The target is an F-box protein from Trueperella. The site considered here lies mainly on helices near its N-terminus and the short loop between them.

Target sequence: MATRSEILQAIRELAFLDPTSLLKAAQTSADWLTAAWDDVLPKDATMAEIISAGRTLHAEHPSWEIRAGDVAHQIRVSRREKEDAKRRQAGYYSTLPPESRDGCVPMPAGWKQDLLNKINRKENSNE

Starting binder, a nanobody: EVQLVESGGGLVQAGGSLRLSCVASGITLSDNILAWYRQPPGNERDWVATIRSDDTRYADSVKGRFTVSRDNAKNTLYLQMNSLEPEDTATYYCWDFDTLIWGQGTLVTVSS

Predicted starting complex, target first:
């Protein structure tokens, strides 16, 4: 969970990438800006997550202003992508037929959703 | 006491060049985010250029004409302005993110 000081440090790292909006806002009041970001960001967000999300947004959309709401959304997206990667790396597919190996026999409908449902149920029980 | 002092402004003909300096005292300019802003007469302050370490960024209106740089040994930020146009007429300020300090500004006037 990022402190107000850590949120300001994250803003410093991202402001260099958005000098027309974010850097200018920091000039007006760094304290106000930090408080506004604290209000919008996920309460358990870390400084590393905030910086990484802002850099991802800038790399994909160089002309966009870096806004707290977009960063918050990107954190949620990035968390979801990491969970998906862990499931793939954990070898869940080692017990299922490869999708491309049965070119004559397609995979049953809904197999991916069934797997996701099991994972989501497990997440609700705190792993 | 932390200070930023701009210099190098003056009157120049369109197409001409100037180099602005911003000398820092009371702090060491190393990995600070440093920026140049300008305020045209009767208008708001607009961003011009930003530097952090060796990374630079420029407003679209000055890309290719202005170059920001720094000399750590002299604790000085520079703005090289080439191909100046009357629209570049403004008071130019340097600014430091870490201290939130502005310089007092240096006037640049570009005549047609």
């Amino acid at each position: 969970m990022a402190t107000r000081s850590e949120i300001l440090q994250a803003i410093r790292e991202l402001a260099f990438l958005d000098p027309t909006s974010l850097l200018k806002a920091a000039q007006t009041s760094a304290d106000w800006l930090t408080a506004a970001w604290d209000d919008v960001l996920p309460k358990d967000a870390t400084m590393a997550e905030i910086i990484s999300a802002g850099r991802t947004l800038h790399a994909e959309h160089p002309s966009w202003e870096i806004r707290a709401g977009d960063v918050a959304h990107q954190i949620r997206v990035s968390r979801r992508e990491k969970e998906d990667a862990k499931r793939r790396q954990a070898g869940y597919y080692s017990t299922l037929p490869p999708e491309s190996r049965d070119g004559c026999v397609p995979m049953p409908a809904g197999w991916k959703q069934d797997l996701l449902n099991k994972i989501n149920r497990k997440e609700n029980s705190n792993e | 006491e932390v200070q930023l002092v701009e210099s190098g402004g003056g009157l120049v003909q369109a197409g001409g060049s100037l180099r602005l300096s911003c000398v820092a005292s009371g702090i060491t300019l190393s990995d600070n985010i440093l920026a140049w802003y300008r305020q045209p007469p009767g208008n708001e302050r607009d961003w011009v250029a930003t530097i952090r370490s060796d990374d630079t960024r420029y407003a679209d209106s000055v890309k290719g004409r202005f170059t920001v740089s720094r000399d750590n040994a002299k604790n000085t930020l520079y703005l090289q302005m080439n191909s100046l146009e009357p629209e570049d007429t403004a008071t130019y300020y340097c600014w430091d993110f870490d201290t939130l300090i502005w310089g007092q500004g240096t006037l640049v006037t570009v005549s047609s």

All structures and outcomes here are computed, with no experiment behind them. Residues are numbered sequentially along each chain, not by an antibody scheme. Each candidate is made from, and compared with, the best binder so far, called the parent sequence.

Is I51P+D55W+L100T worth making? It alters the binder's CDR2 and CDR3 loops, whose contacts are unknown because the starting design cannot be reliably placed on the target.

Prediction: Probably not; binding is expected to fall. This candidate also lacks a reliable placement, so contacts cannot explain the decline.

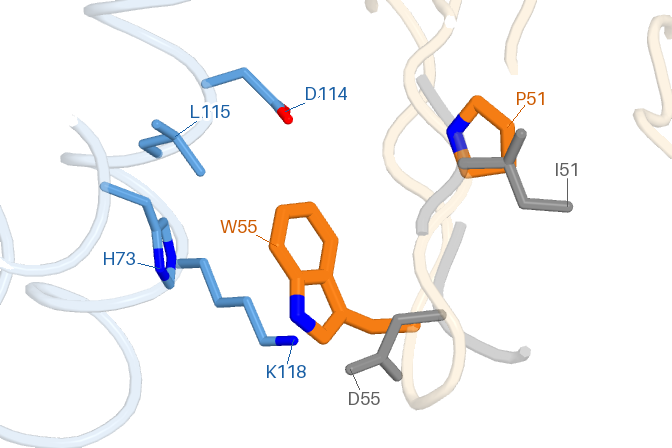
D55W and I51P near target H73, D114, L115 and K118, with the old binder overlaid on the new pose, old side chains gray, new ones orange and target residues blue. Only one of the repeated predictions is pictured each time, with dashes for its possible hydrogen bonds; the description keeps to bonds found in a majority of the models.

How does binding shift, if at all, with I33L+T50I+R52K, in CDR1 and CDR2 of the same unplaced binder?

Prediction: It shifts sharply upward, and this becomes the parent sequence. A defined interface appears: binder L33 rests on target R12, and I50 on target F16 and P19. Binder K52 lies against target F16 and forms a salt bridge with E13, despite the target's positive R55 nearby. Replacing polar threonine with isoleucine plausibly suits this nonpolar patch, though no single substitution can take the credit.

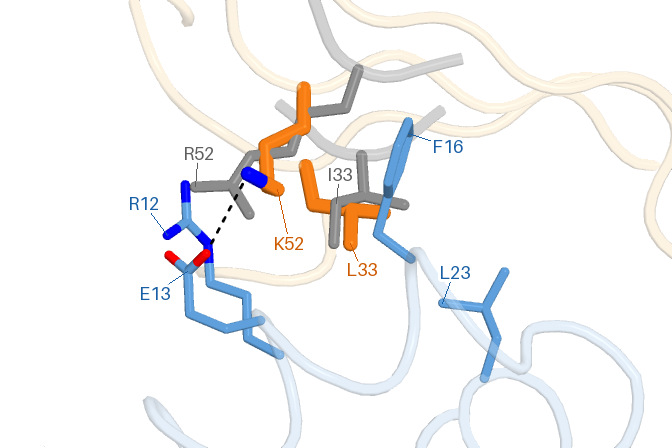
R52K and I33L beside target R12, E13, F16 and L23.

Where does L33F stand relative to the parent sequence, whose leucine touches target R12?

Prediction: Ahead, and it is carried forward. F33 reaches target R12, A15, F16 and L23. The larger ring probably fills this space better, outweighing the loss of binder R57's hydrogen bond to the target L17 backbone and of packing by binder F97 and D98 on target I11 and R12.

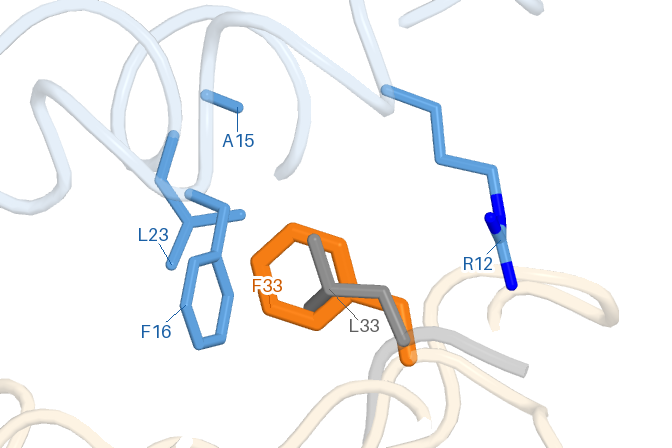
L33F among target R12, A15, F16 and L23.

Binder F33 occupies that patch, while W95 in CDR3 lies against target L23 and Q27. Claim: F33W+W95S and the parent sequence bind about equally. True or false?

Prediction: False; modelled binding is far worse, with no dependable pose. Tryptophan may crowd position 33, serine may leave a gap at 95, or both.

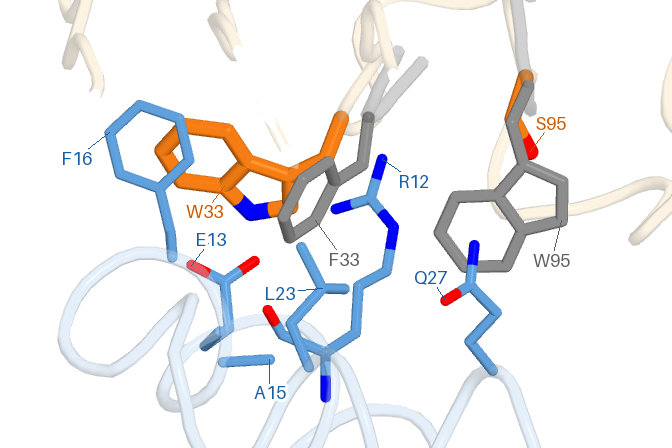
F33W and W95S overlaid on the parent's pose, near target R12, F16, L23 and Q27.

True or false: F33L+L100M would boost affinity? It replaces the same ring, along with a CDR3 leucine that only grazes target A30.

Prediction: False; predicted affinity goes down. L33 keeps target R12, F16 and L23 but loses A15. Binder M100 settles against target A26 and A30, and K52 gains packing on target E13. These gains apparently do not make up for the missing ring.

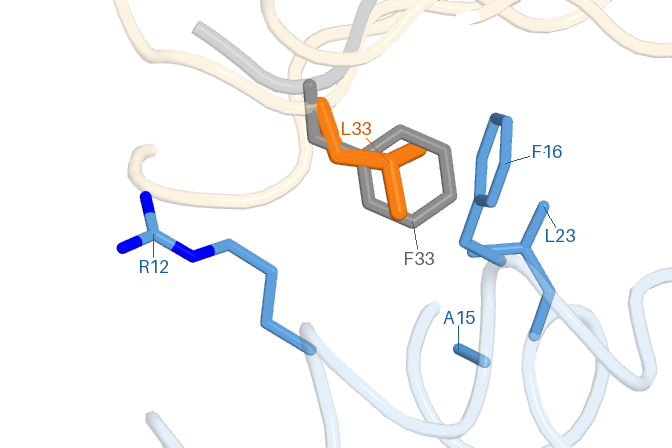
F33L beside target R12, A15, F16 and L23.

Is R57Y+F97L worth making? Binder R57 in CDR2 touches target F16 and L17 and hydrogen-bonds to the F16 backbone; F97 in CDR3 sits among target L8, R12, L23 and A26.

Prediction: Probably not; binding is expected to fall steeply. No credible pose remains, perhaps because the arginine's hydrogen bond and the ring's packing are disturbed together.

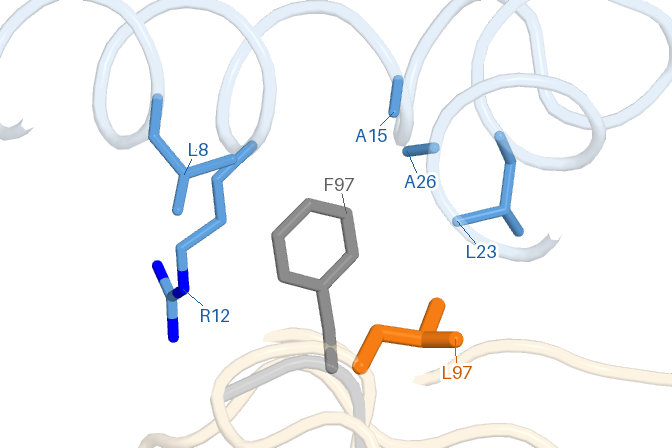
F97L overlaid on the parent's pose, among target L8, R12, L23 and A26.

How does binding shift, if at all, with D55G+L100M? Binder D55 lies against target F16, and L100 just brushes target A30.

Prediction: It shifts upward, and both substitutions join the parent sequence. G55 only grazes target F16, and M100 lightly touches target A26 and A30. Such faint contacts do little to explain the gain. Removing a charge beside a nonpolar ring may help, as may glycine's flexibility, but neither substitution is tested alone.

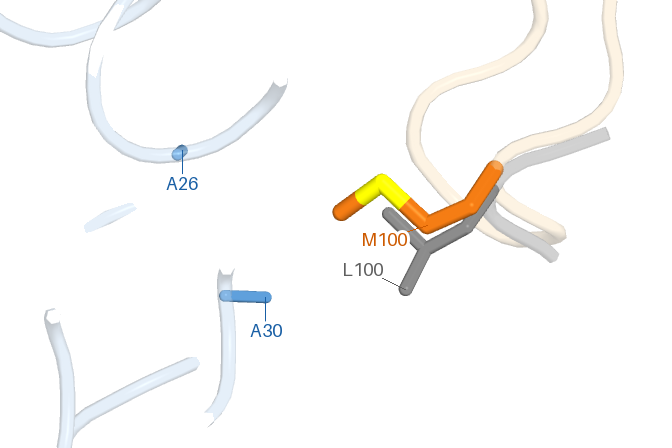
L100M beside target A26 and A30.

Where does F97Y stand relative to the parent sequence, whose phenylalanine contacts target L8, R12, L23 and A26?

Prediction: Far behind, with no trustworthy placement. Tyrosine adds only a hydroxyl, which suggests that this largely nonpolar pocket lacks either room or a hydrogen-bond partner for it.

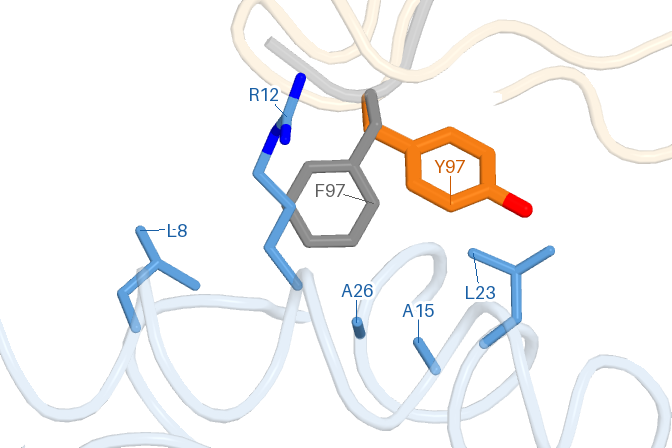
F97Y overlaid on the parent's pose, among target L8, R12, L23 and A26.

Claim: F97V, which puts a small branched side chain in that same pocket, binds about as well as the parent sequence. True or false?

Prediction: False; computed binding is much worse, and the pose becomes uncertain. Valine is nonpolar but probably too short to span the surfaces that the ring touches.

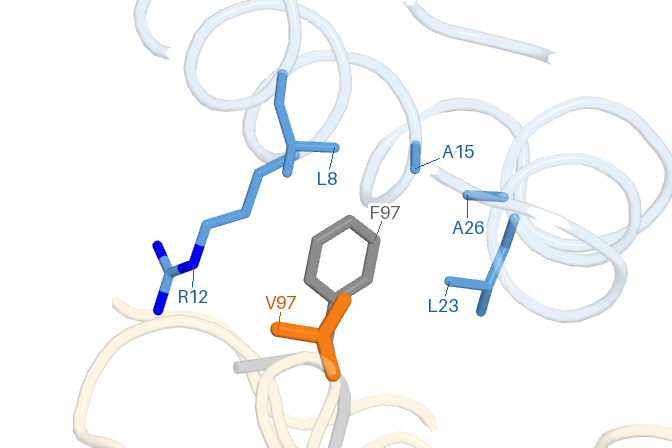
F97V overlaid on the parent's pose, near target L8, R12, L23 and A26.

True or false: F97L alone, replacing the same ring with leucine, would boost affinity?

Prediction: False; expected affinity drops sharply, again without a reliable pose. Leucine therefore does harm even with binder R57 intact. Together with tyrosine and valine, it suggests that the pocket needs phenylalanine's flat shape and size as well as its nonpolar character.

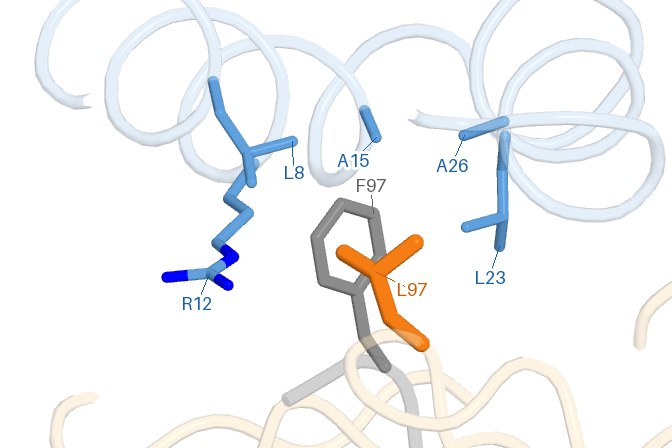
F97L among target L8, R12, A15, L23 and A26.

Is F33L worth making now that the binder carries G55 and M100? F33 still touches target R12, A15, F16 and L23.

Prediction: Probably not; a large loss of binding is predicted. L33 reaches only target R12 and F16, and binder W47 loses its hydrogen bond to target T20. Binder F97 gains contact with target I11, and M100 sits closer to target A30, but this seems too little to replace the ring's coverage.

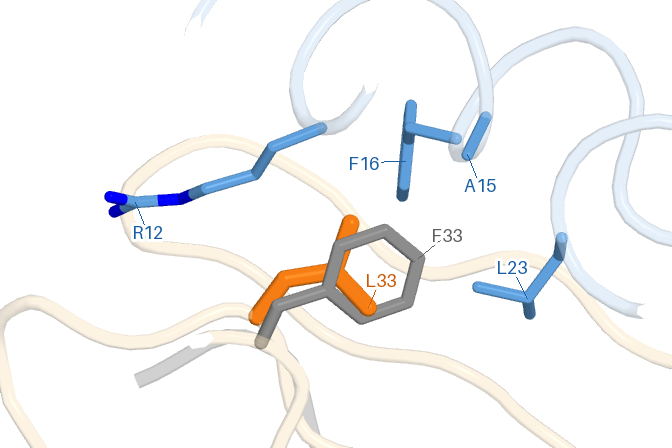
F33L near target R12, A15, F16 and L23.

How does binding shift, if at all, with R57S+W95S? Binder R57 lies on target F16 and hydrogen-bonds to its backbone, while W95 covers target L23 and Q27.

Prediction: It shifts far downward, leaving no convincing pose. Serine is probably too short to keep either set of contacts, though the two effects cannot be separated.

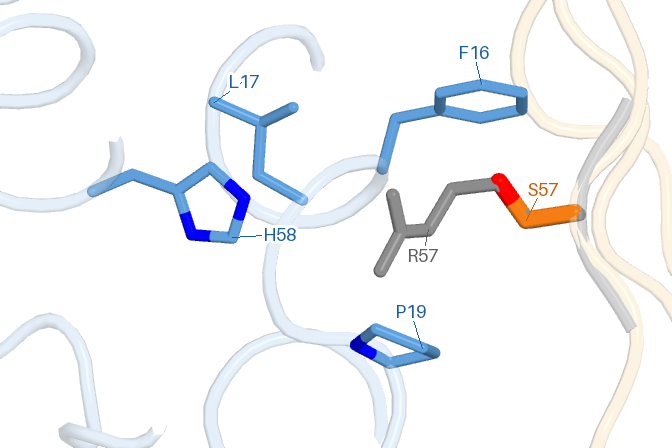
R57S overlaid on the parent's pose, near target F16, L17, P19 and H58.

Where does I51M+T56P+D98T stand relative to the parent sequence? Binder I51 and T56 in CDR2 skim target F16, and D98 in CDR3 forms a salt bridge with target R12.

Prediction: Far behind, and its position on the target is unresolved. Threonine cannot supply the negative charge, and proline may distort CDR2, but any of the three could contribute.

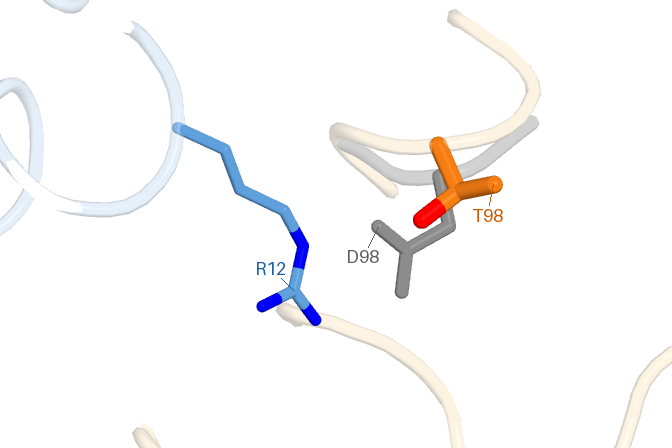
D98T overlaid on the parent's pose, beside target R12.

Binder F33 and K52 both touch target F16, and K52 also pairs with target E13. Claim: F33V+K52R and the parent sequence bind about equally. True or false?

Prediction: False; modelled binding is far weaker, with no reliable docking. Valine probably leaves the ring's space underfilled. Arginine keeps the positive charge in a different shape, and its own effect is unknown.

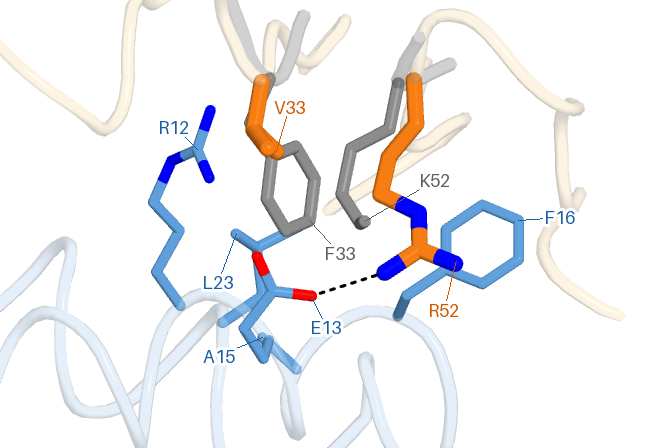
F33V and K52R beside target R12, E13, A15, F16 and L23.

True or false: F33Y+D98S would boost affinity? Both original binder residues engage target R12, one by packing and the other by a salt bridge.

Prediction: False; predicted affinity falls a long way, and no pose can be trusted. Burying a hydroxyl at 33, losing the charge pair at 98, or both could be responsible.

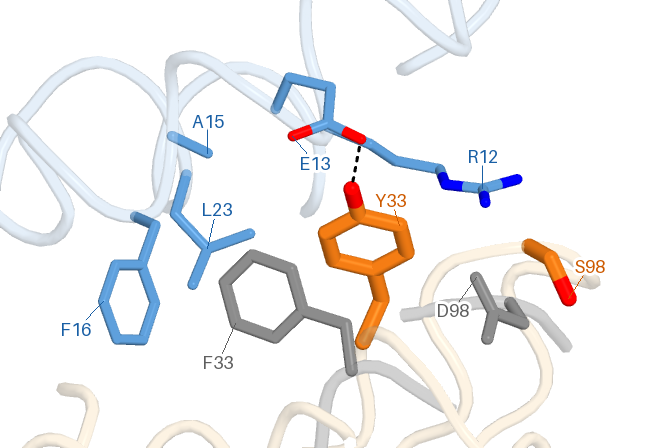
F33Y and D98S near target R12, E13, A15, F16 and L23.

Is K52G+F97V worth making? Binder K52 meets target E13 and F16, and F97 nestles among target L8, R12, L23 and A26.

Prediction: Probably not; binding is expected to drop heavily, with no dependable placement. F97V alone already does this, so the cost of removing the lysine remains unclear.

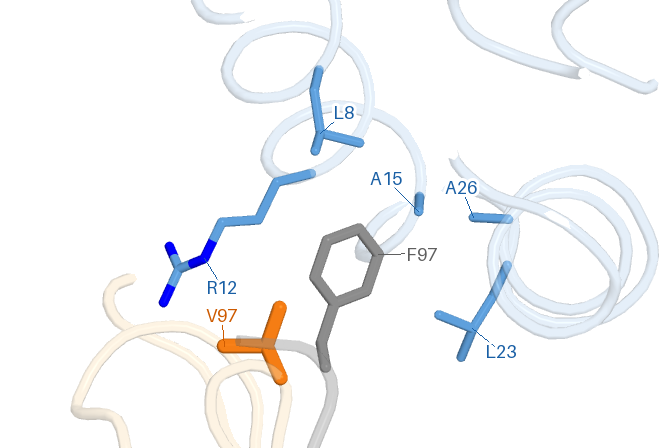
F97V overlaid on the parent's pose, beside target L8, R12, L23 and A26.

Which design comes out best overall? It is the starting nanobody with I33F+T50I+R52K+D55G+L100M, which has a confidently modelled interface and far better predicted binding than the start.

Final sequence: EVQLVESGGGLVQAGGSLRLSCVASGITLSDNFLAWYRQPPGNERDWVAIIKSDGTRYADSVKGRFTVSRDNAKNTLYLQMNSLEPEDTATYYCWDFDTMIWGQGTLVTVSS

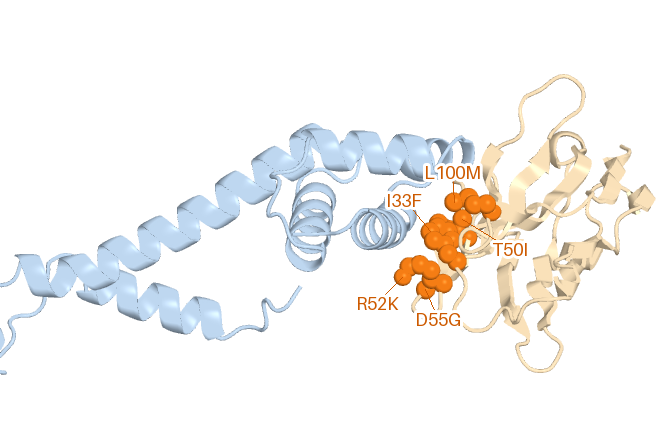
The whole final complex, with the target pale blue, the binder pale orange and side chains that differ from the start as orange spheres.

What does this target want from a binder? The predictions most clearly favor phenylalanine at binder positions 33 and 97, both against target R12 and L23, with the first also covering A15 and F16 and the second L8 and A26. Nonpolar packing continues through binder I50 on target F16 and P19, and binder W95 on target L23 and Q27.

Around this core, the favored design pairs positive K52 with target E13 and negative D98 with target R12. Binder R57 hydrogen-bonds to the target F16 backbone, and the binder's D31 backbone to target R12. In the nanobody framework, Y37 and W102 meet target Q27, E44 pairs with target K24, and W47 engages target P19 and T20. None of these supporting positions is tested alone, and G55 and M100 are favored only as a pair.

The predictions argue against leucine at 33 and against leucine, valine or tyrosine at 97. Less certainly, because the substitutions come in combinations, they also discourage valine, tyrosine or tryptophan at 33, shrinking W95, replacing R57 and removing the charge of D98.